Editing a minibinder against a Clostridium MarR family regulator

The target is a MarR family winged helix-turn-helix transcriptional regulator from Clostridium.

Target sequence: MRKIYSKEDQELYDELRRMMKGHFRKSRAVLEKYNLYAGQPPLLFLLMKEEGRRQKDIAKALNIQAATVTVTVKRLEKAGFVEKREDEKDKRISRLYLTDQGRDACINVREAMDNINMKAFNVLTEDEKIVFRNLTKKINNCAENEK

Starting binder: DNDGFLVMMLAAARDNEDGSITELFAFVDAEDDSFTIEVEEYNSGNDPDEPISEKTYTAAFKDLEKALKDILAEYGIDSDDSVEVFPFEPFFLQ

Here is the predicted structure of the unmutated complex.
């Protein structure tokens, strides 16, 4: 068992953990405002990019199980964010589209998430941002990693 | 060659019937031959700075996904659309 952390290293880990938890809580608060759960935005953003996908194509694009897509789509339909439509050429095929409410939610959520990220970095001066970026690069390129 | 470095955080939340929210934070550290998973549980009705429970799990490298799923199930959390993963390196590169 490894228990020998310097006080500074322990404080660093504690601050990183606090930052990660804070980000999740802020993100969840944004999603709750728009009646969304954490796992739903990727499906909505995919449809915003290209509407009319079949559920199996959504599962493939997001690299998740078809059963997961089915559950997620059901919840999004009930909330009024997506709707199913029959394919014009083959009525056996069902395709997914954003409703007006779903499109508005995508736009609003994207803007709110961007604002969370901007506010987090705006507490830093420009010089502090440069230092933070360089320190992050240094950690990623650490001498203990491959060259 | 890193001992006990934070690799990722898994975060999840569940709405409770009484209107409170259960939050789960799982911090995954890579050890020499396994993962250590430190799990903190919070409830929205309690101090947001104090977990109501803390547990530690160990998982072989090949079993991480299964271990995380089992932990989520232990806390009654559906992993389909209530879970978010924060990789440590990509988080700071974003």
């Amino acid at each position: 068992m490894r228990k020998i952390y310097s006080k500074e290293d322990q404080e660093l880990y504690d601050e990183l953990r606090r930052m990660m938890k804070g980000h999740f809580r802020k993100s969840r608060a944004v999603l709750e405002k728009y009646n969304l759960y954490a796992g739903q935005p990727p499906l909505l953003f995919l449809l915003m990019k290209e509407e009319g996908r079949r559920q199996k194509d959504i599962a493939k694009a997001l690299n998740i199980q078809a059963a997961t897509v089915t559950v997620t789509v059901k919840r999004l339909e009930k909330a009024g964010f997506v709707e199913k439509r029959e394919d014009e050429k083959d009525k056996r095929i069902s395709r997914l589209y954003l409703t007006d409410q779903g499109r508005d939610a995508c736009i609003n959520v994207r803007e709110a998430m961007d604002n969370i990220n901007m506010k987090a970095f705006n507490v830093l001066t420009e010089d502090e941002k440069i230092v933070f970026r360089n320190l992050t690069k240094k950690i990623n390129n650490c001498a203990e990693n491959e060259k | 060659d890193n001992d006990g470095f934070l690799v990722m955080m898994l975060a999840a939340a569940r709405d409770n019937e009484d209107g409170s929210i259960t939050e789960l934070f799982a911090f995954v550290d890579a050890e020499d031959d396994s993962f250590t998973i430190e799990v903190e549980e919070y409830n929205s009705g309690n101090d947001p700075d104090e977990p109501i429970s803390e547990k530690t799990y160990t998982a072989a490298f090949k079993d991480l996904e299964k271990a995380l799923k089992d932990i989520l199930a232990e806390y009654g959390i559906d992993s389909d659309d209530s879970v978010e993963v924060f990789p440590f390196e990509p988080f700071f590169l974003q």

All structures and effects on binding here were predicted by computer, and none was measured.

Round 1 tried D1E/A12G/S82D, which ranked about level with the starting design, so that stayed the reference. The binder's new Asp82 formed a salt bridge with target Arg75, to no net benefit. Position 1 stayed off the interface, and strand position 12 only grazed target Phe24 before and after.

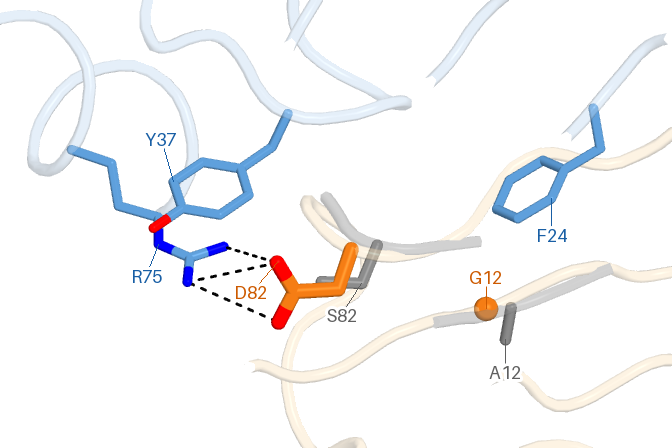
S82D and A12G near target Phe24, Tyr37 and Arg75, with old side chains gray, new ones orange and target residues blue. Only one of the repeated predictions is pictured each time, with dashes for its possible hydrogen bonds; only those that persist from model to model count as bonds in the text.

In round 2, E40D/V85Y ranked worse and gave no reliable pose. The binder's Glu40 had paired with target Lys21, which a shorter aspartate might struggle to reach. Val85 had no consistent contact, but tyrosine added considerable bulk to its strand. Either edit could have been responsible.

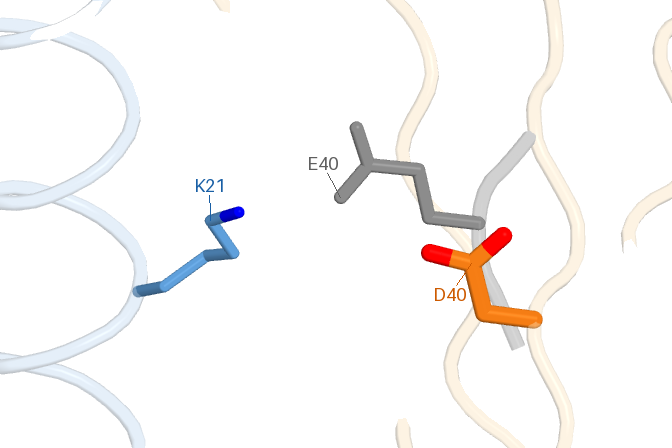
E40D beside target Lys21, with the variant overlaid on the earlier pose.

Round 3's A13N/F92Y was expected to hurt binding, and its placement was uncertain. The binder's Ala13 had rested on target Phe24 and Arg28, and its Phe92 on target Leu16 and Phe132. Both edits brought polar groups into largely greasy contacts, a plausible cost.

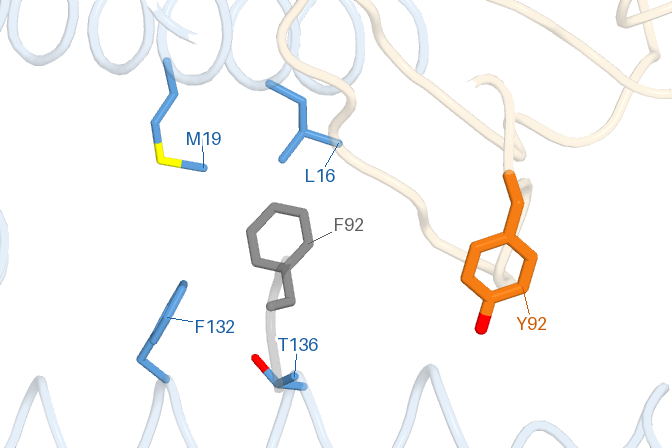
F92Y among target Leu16, Met19, Phe132 and Thr136, overlaid on the earlier pose.

M9V/A13G, in round 4, ranked worse, with no dependable docking. Binder Met9 had lain against target Met20 and Lys21. Valine has less reach, and glycine at 13 removed the methyl group facing target Phe24, so both may have thinned the packing.

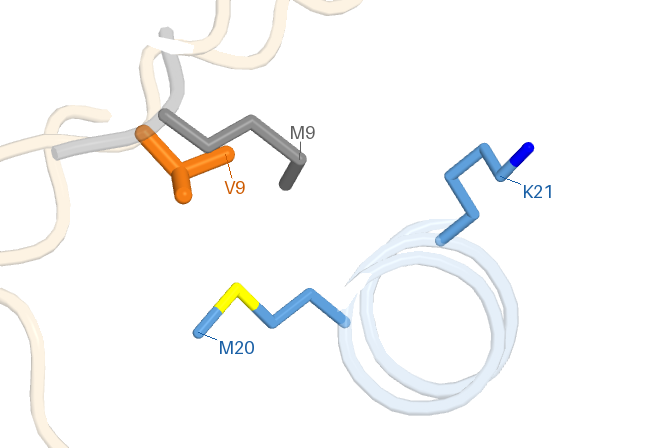
M9V next to target Met20 and Lys21.

Round 5 tested A11S/F25M, which left the ranking essentially unchanged and was not kept. The binder adopted a different pose, in which Ser11 merely brushed the target Phe24 that alanine had packed against. Binder Met25 kept the phenylalanine's contacts with target Phe24 and Arg25, trading Lys21 for Arg28.

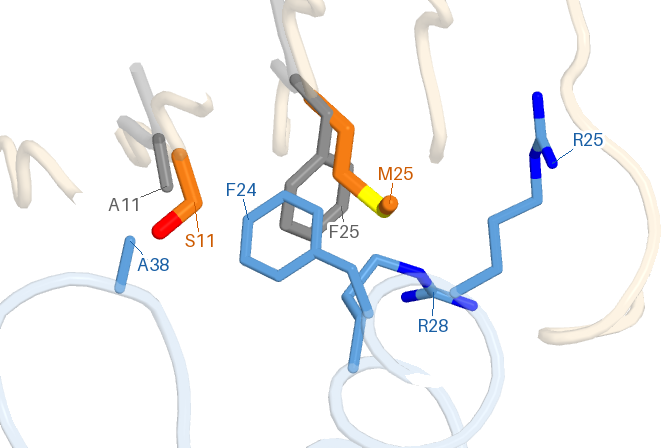
F25M and A11S with target Phe24, Arg25, Arg28 and Ala38, with the old binder overlaid on the new pose.

With D1N/A12L/F91I in round 6, the design ranked worse and could not be placed with confidence. Binder Asp1 had been off the interface, while Ala12 and Phe91 had only skimmed target Phe24 and Met19, respectively. Such faint contacts did not explain the loss.

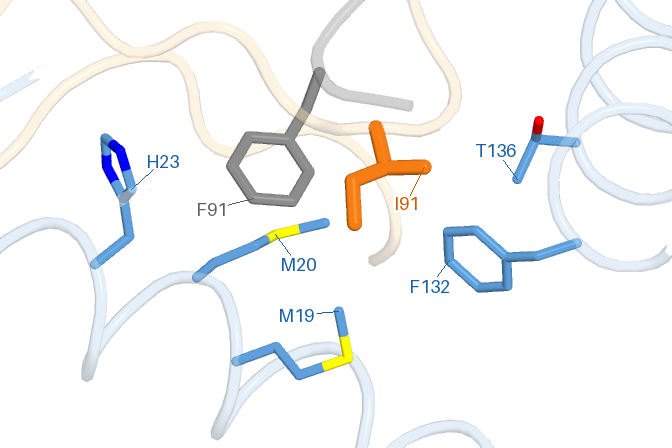
F91I near target Met19, Met20, His23, Phe132 and Thr136.

Round 7 introduced D3F/F27W/A30K, which was expected to help binding and became the reference. Binder Asp3 had hardly reached target Arg2, whereas Phe3 packed against target Tyr13. On the binder's second strand, Trp27 kept target Arg17 and Lys21 and added Met20, while position 30 remained out of contact. The added aromatic surface probably helped, though the pose moved and binder Tyr42 lost its hydrogen bond to target Lys21.

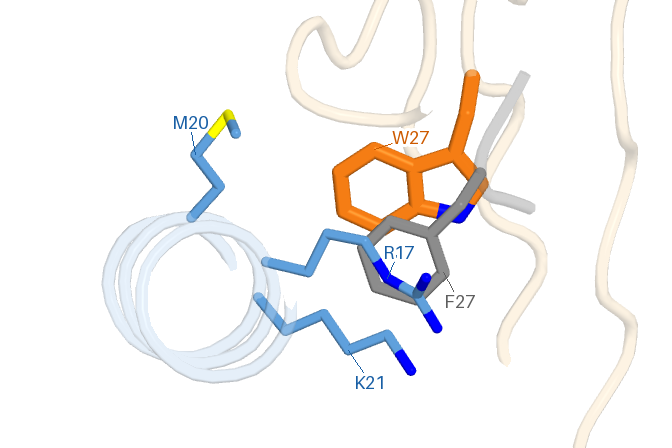
F27W against target Arg17, Met20 and Lys21.

In round 8, F3W/A13V ranked worse than this new reference. Binder Trp3 exchanged packing on target Tyr13 for a backbone hydrogen bond to it and a contact with Cys142. Binder Val13 kept target Arg28 but lost Phe24, and in the shifted pose binder Asp80 lost its salt bridge to target Arg75. Asparagine, glycine and valine at 13 had now all appeared in losing variants, hinting that alanine fitted best, though none was tested alone.

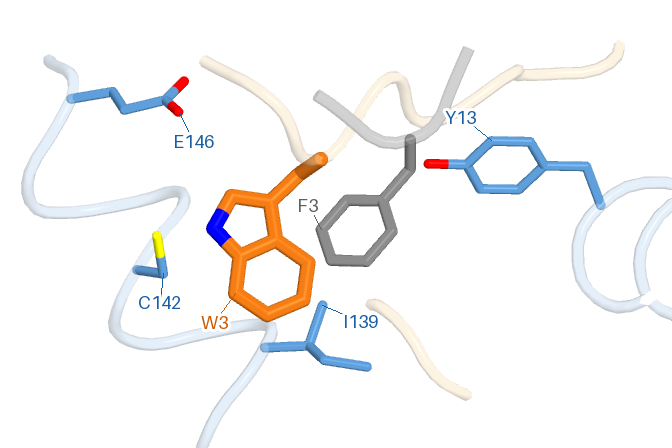
F3W with target Tyr13, Ile139, Cys142 and Glu146.

D81E/V83A ranked better in round 9 and was carried forward. Binder Glu81 packed on target Tyr37 as the aspartate had, while position 83 moved from target Phe24 to Ala38. The pose adjusted, bringing binder Phe3 onto target Ile139, Met9 back onto target Met20, and Asp78 onto target Arg75. A smaller residue at 83 may have eased that reseating.

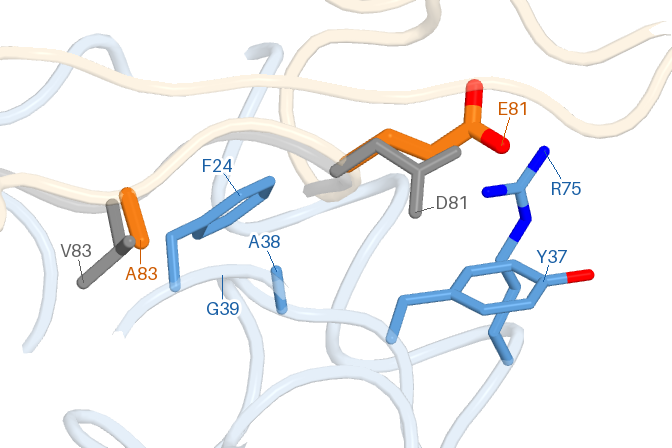
D81E and V83A with target Phe24, Tyr37, Ala38, Gly39 and Arg75.

Round 10 made D32V/E65L, a pair expected to hurt binding. Binder Asp32 and Glu65 had lightly touched target Arg2 and Gln65, respectively, and their hydrophobic replacements held no contact. The pose shifted and binder Ser79 lost its hydrogen bond to target Thr68. New salt bridges elsewhere apparently did not compensate.

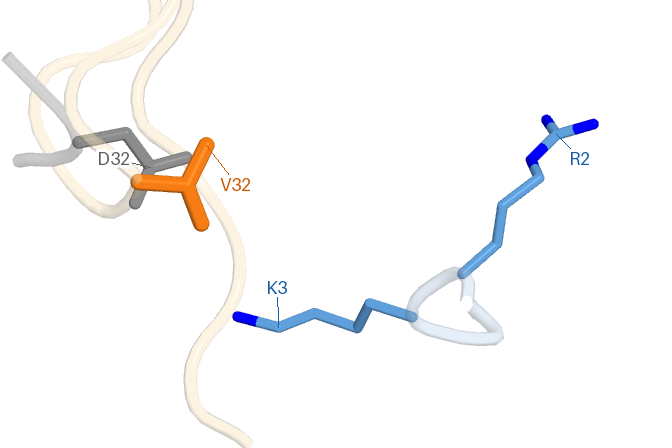
D32V near target Arg2 and Lys3.

The round 11 variant, F5V/S82V, ranked better and took over as the reference. Neither binder loop position changed its contacts: 5 had none that lasted, and 82 still skimmed target Ala38 and Gly39. The benefit may have been indirect, since binder Glu81 gained a salt bridge to target Arg75, and binder Met9 and Ala83 reached target Lys21 and Phe24, respectively.

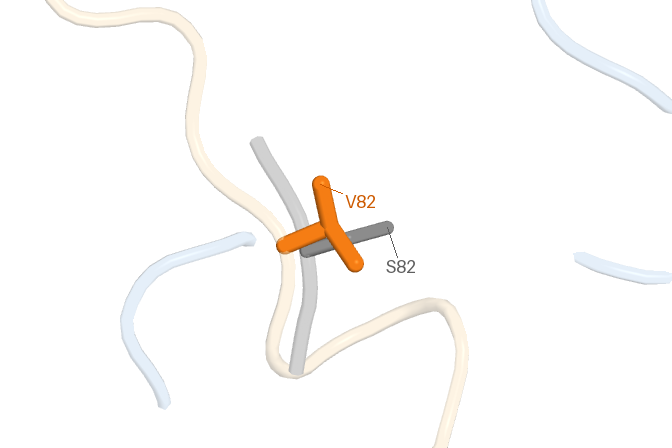
S82V, with no target residue close enough to be drawn.

E81D/P90A followed in round 12 and ranked worse. Binder Asp81 kept target Tyr37 but lost the Arg75 salt bridge, perhaps for lack of reach in this pose. Neighbouring Ser79 and Asp80 lost target Thr68 and Val71, respectively. Binder Ala90 kept the proline's contact with target Asn117 and added Phe121, but gave up its backbone rigidity.

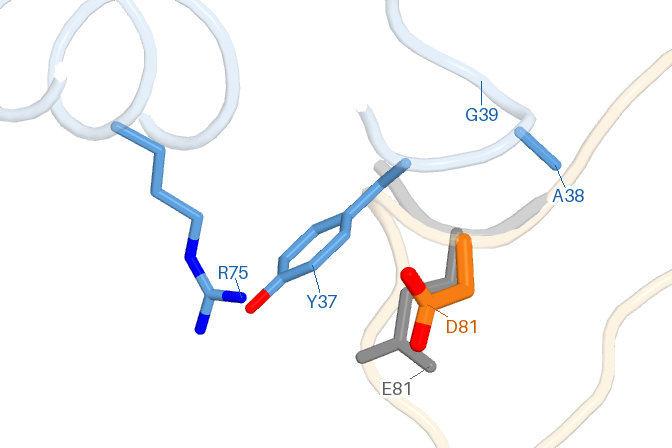
E81D beside target Tyr37, Ala38, Gly39 and Arg75.

Round 13 combined A12R/S79G and ranked far worse. Binder Ser79 had packed against target Thr68 and hydrogen-bonded to it, and glycine did neither. Binder Arg12 only grazed target Phe24 and Ala38, and the pose moved, pulling binder Met9 off target Met20 and Lys21. Losing the serine was a likely cost, though the bulky arginine may have contributed.

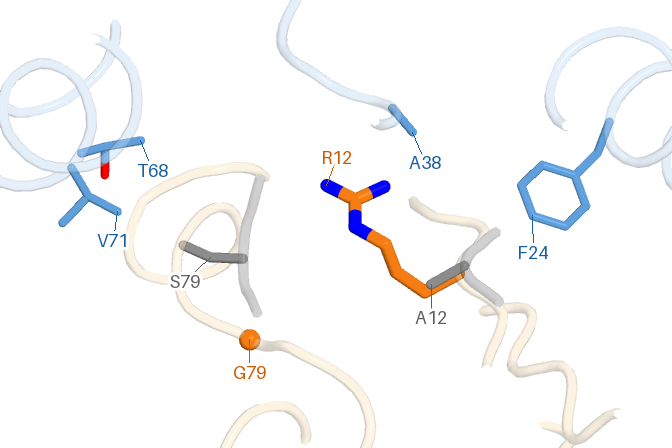
S79G and A12R with target Phe24, Ala38, Thr68 and Val71.

In round 14, E40D/D78E was expected to help binding, and it replaced the reference. Binder Glu78 still packed on target Arg75 but lacked the aspartate's salt bridge, so the contacts did not explain the gain. Binder position 40 only brushed target Lys21 with either side chain. That cast suspicion on V85Y in round 2, although Glu40 had still held a salt bridge back then.

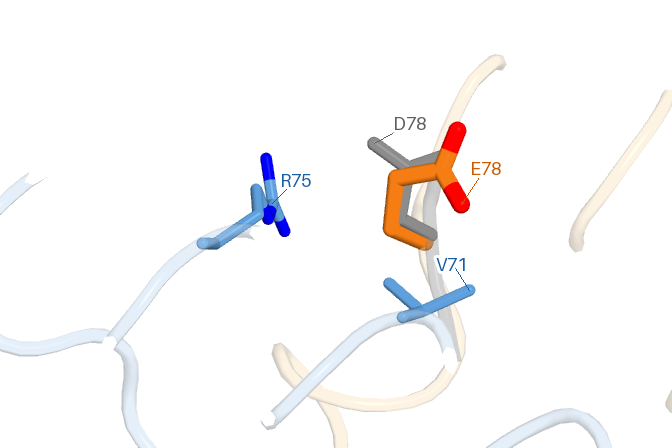
D78E next to target Val71 and Arg75.

For round 15, M9W/D80Y ranked far worse. Binder Asp80 had been a hub, with a backbone hydrogen bond to target Gly39, a hydrogen bond to Gln40, packing on Val71 and Thr72, and a salt bridge to Arg75. Tyrosine, large and uncharged, kept none of this. Binder Trp9 also lost target Met20 and Lys21 as the pose shifted, so the blame could not be divided.

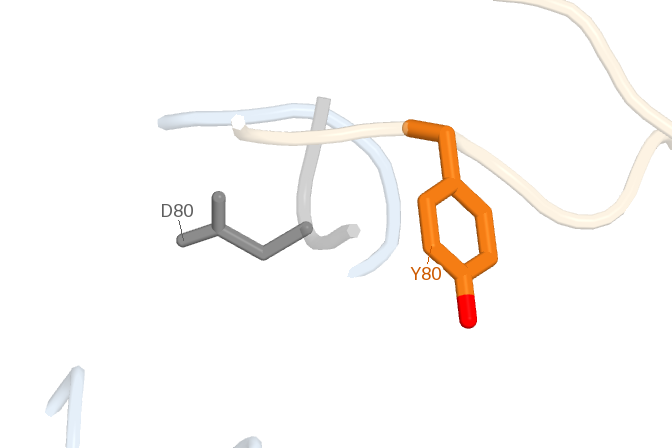
D80Y, with the old binder overlaid on the new pose and no target residue close enough to be drawn.

M9L/A83K, in round 16, was expected to hurt binding badly. Binder Leu9 lost the methionine's packing on target Met20 and Lys21. Lys83 still touched target Phe24 and Ala38, but put a long, charged side chain in a nonpolar spot. The pose moved, and binder Val85 and Pro87 came off target Met20. Every replacement for Met9 had accompanied a loss, suggesting that its flexible, unbranched chain suited the site.

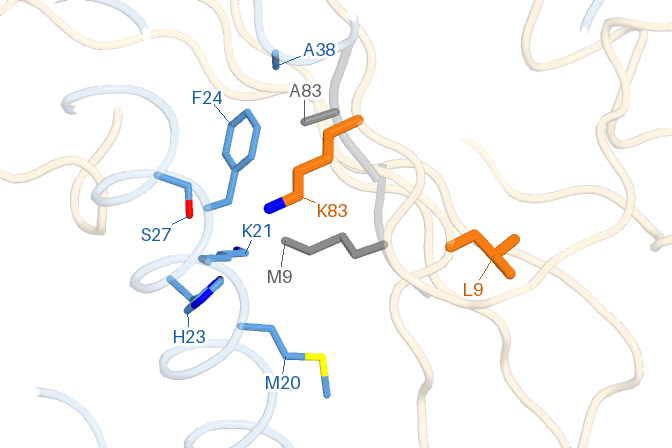
A83K and M9L with target Met20, Lys21, His23, Phe24, Ser27 and Ala38.

Round 17 paired A11H/E78D, which ranked far worse and yielded no trustworthy pose. Binder Asp78 had been compatible with docking in earlier references, making His11 the likelier cause. Its ring may have crowded target Phe24, where alanine had fitted and serine had been tolerated.

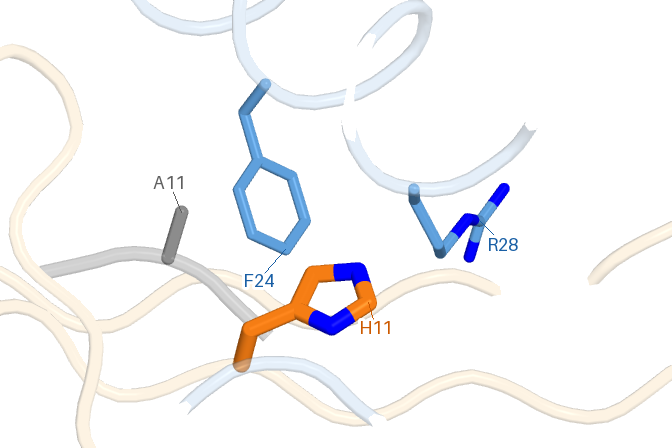
A11H facing target Phe24 and Arg28.

In round 18, R14K/E23D/E54V made no real difference to the ranking, and the reference stayed. Binder Asp23 gave up the glutamate's packing on target Arg25 but kept the salt bridge. Binder Lys14 skimmed target Arg28 as the arginine had, and position 54 stayed off the interface.

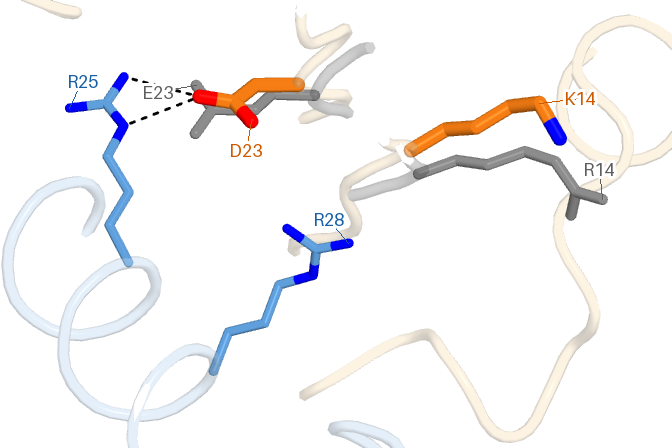
E23D and R14K near target Arg25 and Arg28.

The best design overall was the round 14 reference, carrying D3F/F5V/F27W/A30K/E40D/D78E/D81E/S82V/V83A. It ranked far better than the start and had a confidently predicted interface.

Final binder: DNFGVLVMMLAAARDNEDGSITELFAWVDKEDDSFTIEVDEYNSGNDPDEPISEKTYTAAFKDLEKALKDILAEYGIESDEVAEVFPFEPFFLQ

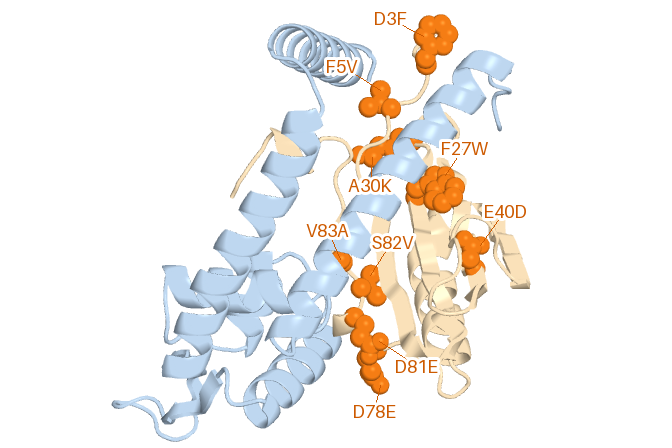
The whole final complex, with the target pale blue, the binder pale orange and side chains that differ from the start as orange spheres.

Although no edit was tested alone, the predictions favored a closely fitting nonpolar sheet over target Arg17, Met20, Lys21 and Phe24. On the binder, that meant methionine at 9, small residues at 11, 13 and 83, tryptophan at 27, and phenylalanine or methionine at 25. Around it, binder acids at 15, 23 and 38 paired with target Arg28, Arg25 and Lys21, respectively.

The models also favored a polar, acidic binder loop, with Ser79 on target Thr68, Asp80 bridging target Gly39, Gln40 and Arg75, and Glu81 on target Tyr37 and Arg75. At the binder's ends, Val5 and Leu6 met target Tyr13, while phenylalanines 88, 91 and 92 covered target Phe121, Phe132 and Thr136.

The predictions argued against replacing binder Met9 or Ala13, putting bulk at 11, 12 or 83, and stripping the polar groups from 79 or 80. An extra salt bridge was no guarantee of a better ranking.